The target is a DUF2187 domain-containing protein from Lactobacillales: MEIVDYLAKRVKIVSIENKIWIGRVSDYTTSADNDDEGEYICITPESGKLQGQPVVFYPNEIKKIELI

The starting binder is a 124-residue nanobody: QVQLQESGGGLVQAGGSLKLSCTASGLTISRYALGWFRQIARKKREFVASIFIHGRFTNYLDSVKGRFIISRDDAKNTLYLQMNSLKPEDTAVYYCAAERRSRPHFDVEDYQYWGQGTQVTVSS

The site combines hydrophobic and aromatic target residues (W21, Y40, C42, L50, P54, V56, Y58) with many acids (E17, D27, D33, D35, E37, E61) and the lysines K19 and K49. Numbering runs sequentially along each chain, not by an antibody scheme. Every structure and outcome here is computed, not measured. The starting nanobody, which has no reliable predicted pose, is our first baseline, the design a mutant must beat.

Under I53K+R103T+D107E, the interface is predicted to become stronger. A defined pose appears, with K53 in CDR2 hydrogen-bonding to target N34 and forming a salt bridge with target E37. In CDR3, T103 nestles against target V56 and E61 and hydrogen-bonds to both, while E107 pairs with target K49. Complementary charges and a compact residue at 103 plausibly help, though their shares cannot be separated. This mutant becomes the baseline.

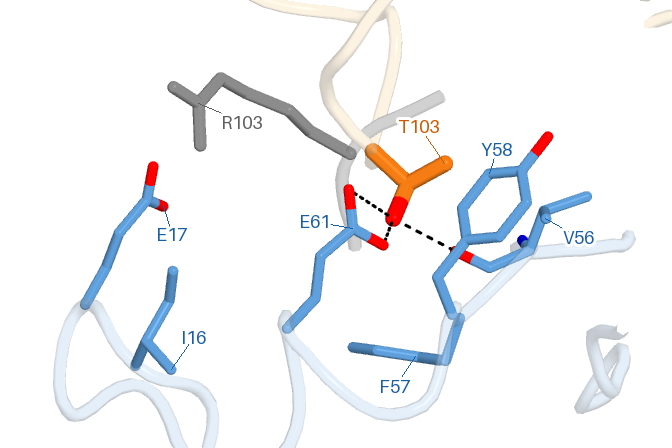
R103T near target V56, Y58 and E61, with the old side chain gray, the new one orange and target residues blue. Here and below, any dashes link polar atoms that lie close in one sampled model; a bond that most other predictions lack is treated as absent in the text.

Here is what H54R+F57Y+T103P does: it leaves predicted affinity about unchanged. R54 turns a hydrogen bond with target D35 into a salt bridge, and Y57 keeps the phenylalanine's packing while adding a hydrogen bond to target D27. P103 still rests on target V56 and E61 but gives up threonine's hydrogen bonds. Gains and losses may cancel, and the baseline stays.

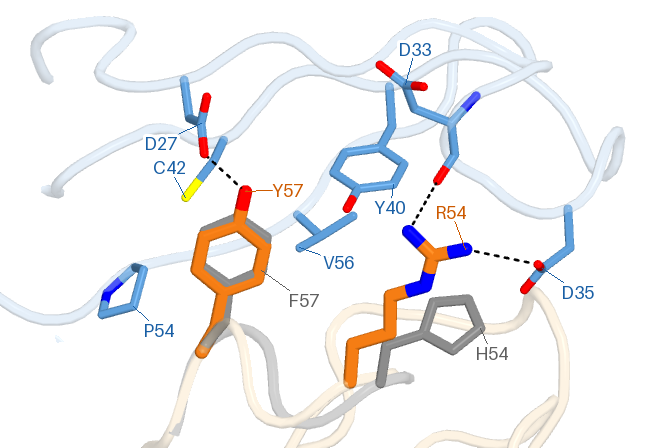
F57Y and H54R with target D27, D33, D35, Y40 and V56.

Next is F52Y+N59S+F106M, expected to bind about as tightly as the baseline. In CDR2, Y52 stays against target Y40 and V56 and now hydrogen-bonds to target Y58. The shorter S59 keeps a bond to target Q53 but loses one to the backbone of target P54. In CDR3, M106 covers target L50 as phenylalanine did. These conservative replacements seem to preserve the essential packing, but none is kept.

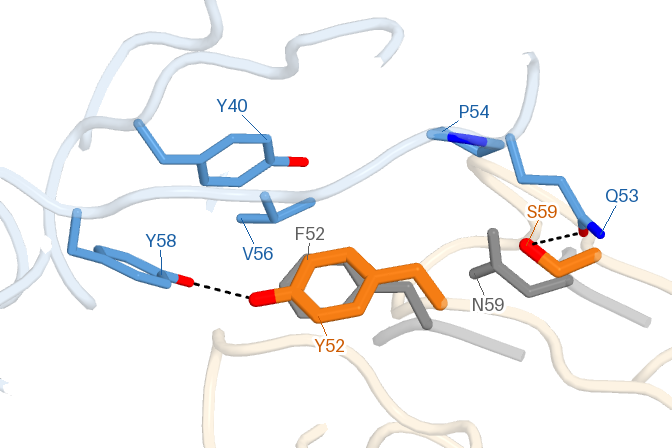
F52Y and N59S with target Y40, Q53, P54, V56 and Y58.

Under F52Y+N59S+R101N, the modelled interface becomes neither stronger nor weaker. Binder positions 52 and 59 behave as before. R101 in CDR3 only grazes target E61 in this baseline, so asparagine, which makes no steady contact, probably has little to lose. The baseline is unchanged.

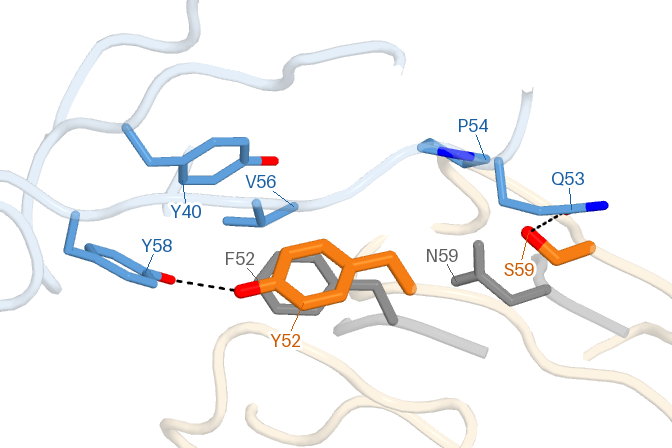
F52Y and N59S beside target Y40, Q53 and Y58.

What R31I+R56Y+F57Q does is lower predicted affinity sharply, and it is discarded. No reliable pose remains, so we reason from the old contacts. R31 in CDR1 pairs with target E37, R56 in CDR2 hydrogen-bonds to target Y40, and binder F57 lies across target Y40, C42, P54 and V56. Polar glutamine is probably a poor cover for that patch, but two positive charges disappear as well.

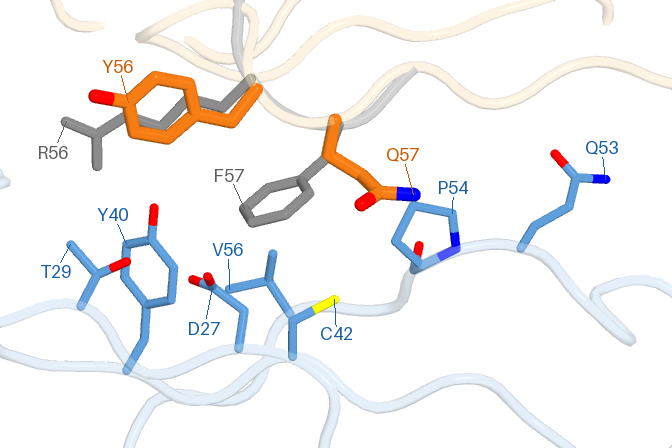
F57Q and R56Y laid onto the baseline pose, with target Y40, C42, P54 and V56.

Now consider F57S+T103V+F106Y, a looser predicted binder than the baseline. Its pose is also uncertain. Serine is too small to replace the ring at binder position 57, valine lacks the hydroxyl that T103 offers for hydrogen bonding, and Y106 adds a polar group where phenylalanine met target L50 and V55. Any of these could contribute, and none is kept.

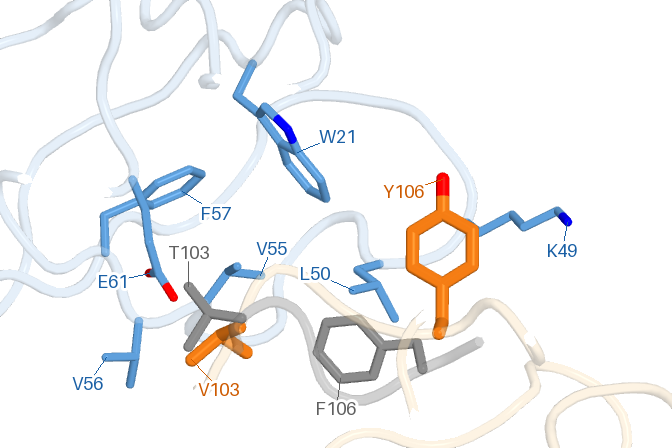
T103V and F106Y with target L50, V55, V56 and E61.

Under K53G+N59T+T103P, the interface is expected to become much weaker. The binder no longer settles into a clear position. Glycine removes the lysine's links to target N34 and E37, and threonine may disturb the bonds from N59 to target Q53 and P54. Because P103 was tolerated in other company, suspicion leans toward those two replacements. The baseline stands.

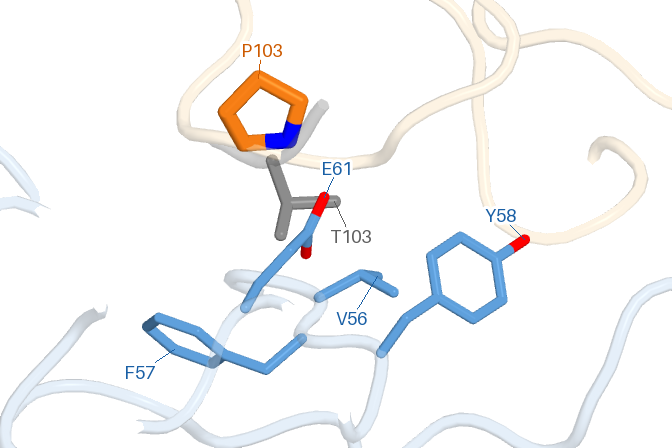
T103P with target V56, F57, Y58 and E61.

Here is the effect of F52S+R101Q: predicted affinity falls steeply. The pose becomes unreliable, and the mutant is dropped. Since binder position 101 accepted asparagine earlier, the likelier cause is losing the F52 ring, which sits against target Y40, V56 and Y58. Tyrosine can fill that space, whereas serine cannot.

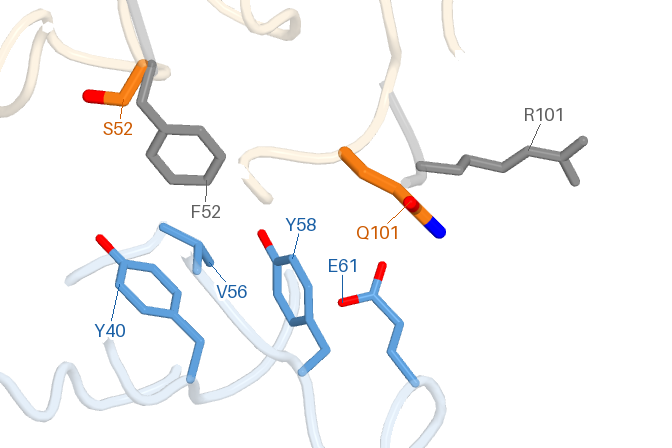
R101Q and F52S laid onto the baseline pose, with target Y40, V56, Y58 and E61.

We turn to R56F+F57E+R100V, modelled as a far looser binder. It has no dependable pose. Glutamate replaces the ring at binder position 57 with a negative charge near target D27, while R56 loses its bond to target Y40 and R100 in CDR3 its salt bridge to target E37. All three make the binder more negative, which probably suits this acidic site poorly. None is retained.

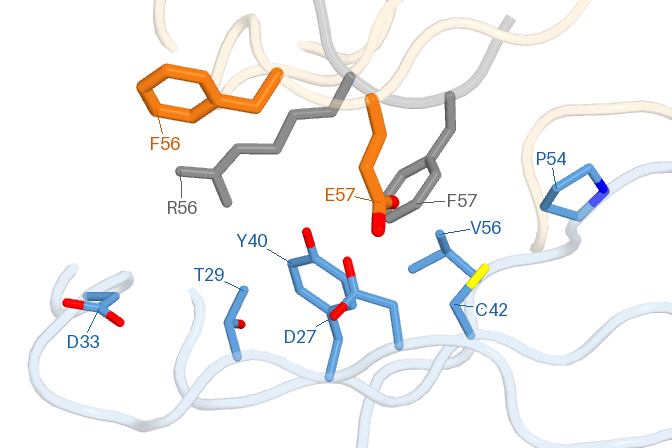
F57E and R56F with target D27, D33, Y40 and V56.

Under H54I+T103G+F106I, the computed interface becomes much weaker. Again the placement is unresolved. I54 cannot reproduce histidine's hydrogen bond to target D35, G103 has no side chain to set against target V56 and E61, and I106 reshapes the surface facing target L50. The losses may add up, and the baseline holds.

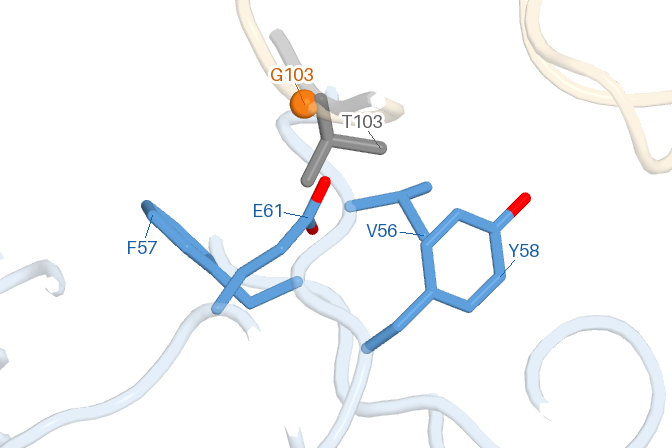
T103G with target V56, F57, Y58 and E61.

What H54R+E99R+F106P does is raise predicted affinity greatly. R54 forms salt bridges with target D35 and E37, where histidine bonded only to the former. In CDR3, E99 had no steady partner, but R99 pairs with target E17 and E61. P106 keeps the contact with target L50 and trades target V55 for W21, while framework F47 also comes against target L50. Charge reversal beside two acids is an attractive explanation, although no mutant isolates it. All three replacements enter the baseline.

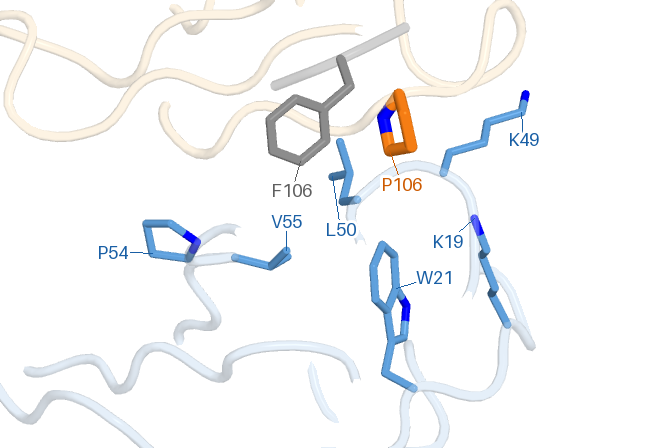
F106P with target W21, K49, L50 and V55.

Next comes R31N+R99K+T103S, expected to bind far more loosely than this baseline. N31 loses the salt bridge to target E37. K99 keeps its charge yet only brushes target E17, suggesting that arginine's reach and broad guanidinium group matter. S103 still hydrogen-bonds, but lacks threonine's methyl group and its packing against target Y58 and E61. The mutant is set aside.

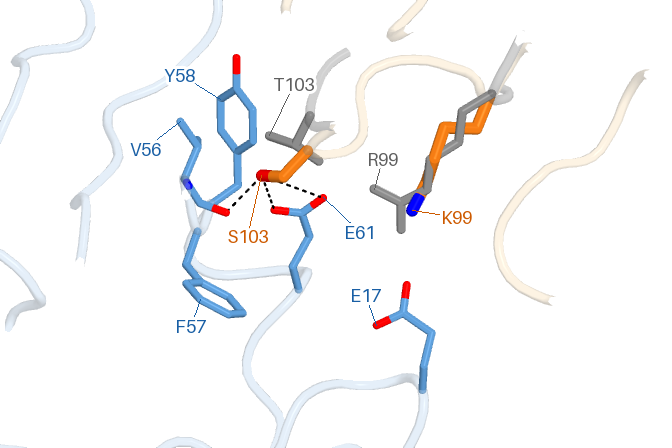
T103S and R99K with target E17, V56, Y58 and E61.

Under K53G+H105I, the predicted interface becomes much weaker. No clear pose survives, and neither replacement is kept. H105 in CDR3 only skims the target, whereas K53 holds target N34 and E37. Both mutants carrying G53 fare badly, which points to the lysine, although a cost from isoleucine cannot be excluded.

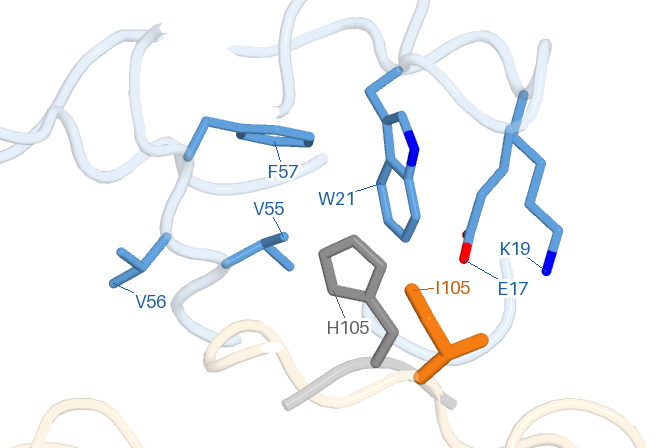
H105I with target E17, V55, V56 and F57.

Here is what F57Y+H105V does: it raises predicted affinity. Y57 preserves the ring's packing against target Y40, C42, P54 and V56, and its hydroxyl reaches target D27. V105 gives up histidine's glancing contacts. Elsewhere, binder R99 lets go of target E61, and binder S102 of target Y58. The new hydrogen bond may help, but Y57 also appeared in a neutral mutant, and the contacts do not explain valine's part. Both replacements join the baseline.

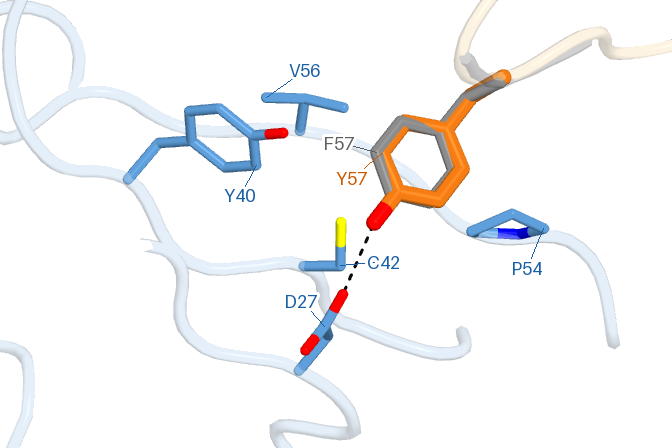
F57Y with target D27, Y40, C42, P54 and V56.

Now take T58P+P104A+V108A, a looser binder by prediction. Binder position 58 in CDR2 and positions 104 and 108 in CDR3 have little or no target contact before or after, so direct contacts do not account for the result. Adding one proline and removing another may alter loop shape, and binder R56 does lose a bond to the backbone of target D33. The baseline stays.

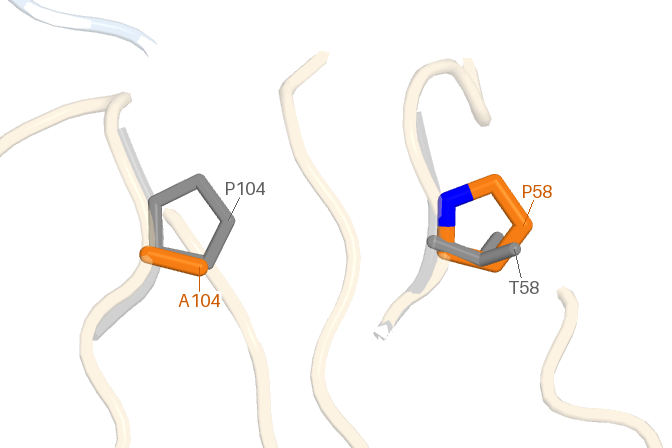
T58P and P104A, with no target residue close enough to be drawn.

Under R54K+N59Y+R101H, the modelled interface becomes far weaker. K54 still pairs with target D35 and adds target E37, and Y59 packs more widely than asparagine, against target L50, Q53 and P54. However, H101 loses the salt bridge that R101 makes with target E61 in this baseline, and framework Y60 loses its backbone bond to target Q53. These losses may outweigh the added contacts, and the mutant is rejected.

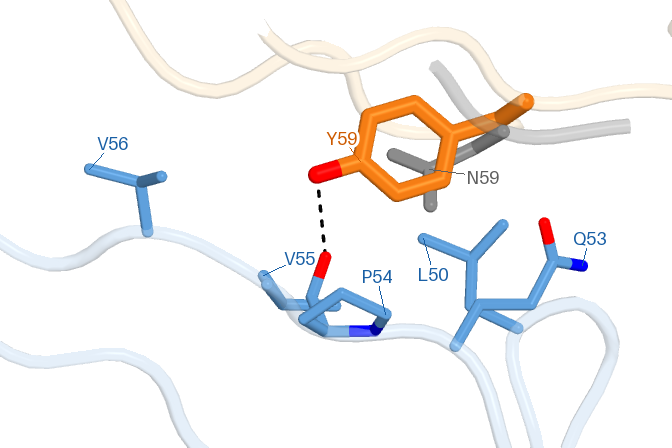
N59Y with target L50, Q53 and P54.

What R54N+R99G+Q112D does is lower predicted affinity greatly. N54 scarcely reaches target D35, G99 abandons target E17, and D112 in CDR3, like the glutamine before it, has no steady partner. Binder R56 and R101 find new salt bridges to target D27 and E17, respectively, but these apparently cannot make up for two lost arginines and an added acid. The baseline is retained.

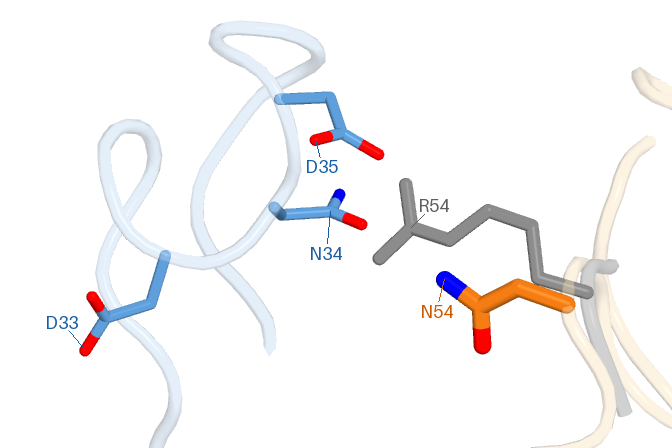
R54N with target D33, N34 and D35.

The best design overall carries I53K+H54R+F57Y+E99R+R103T+H105V+F106P+D107E. It has a confidently modelled interface and is predicted to bind far better than the start.

Its sequence is: QVQLQESGGGLVQAGGSLKLSCTASGLTISRYALGWFRQIARKKREFVASIFKRGRYTNYLDSVKGRFIISRDDAKNTLYLQMNSLKPEDTAVYYCAARRRSTPVPEVEDYQYWGQGTQVTVSS

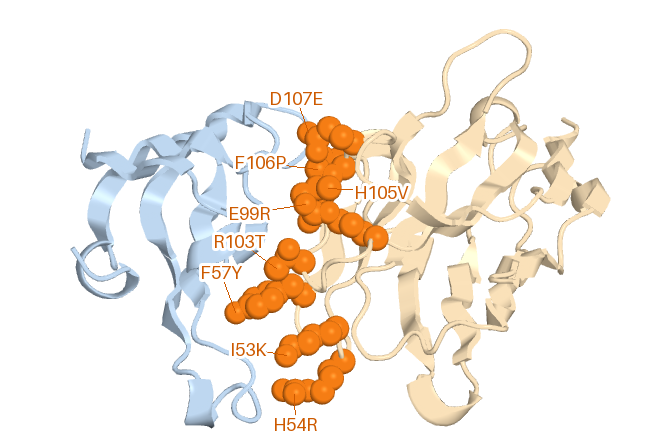
The final complex, with the target pale blue, the binder pale orange and side chains that differ from the start as orange spheres.

The predictions favor a binder with an aromatic center surrounded by positive charge, though each assignment is inferred from replacements made in groups. Binder positions 52 and 57 want rings over target Y40 and V56, with tyrosine at 57 also reaching target D27. Around them, K53, R54, R99 and R101 meet target E37, D35, E17 and E61, respectively. T103 offers both packing and hydrogen bonding beside target E61, N59 bonds to the target backbone, and nonpolar P106 fits against target W21 and L50. An acid has a place at binder position 107, near target K19 and K49. What the predictions disfavor is a small or nonaromatic polar residue in place of either ring, glycine at a contact position, and the loss of basic side chains that pair with the target's acids.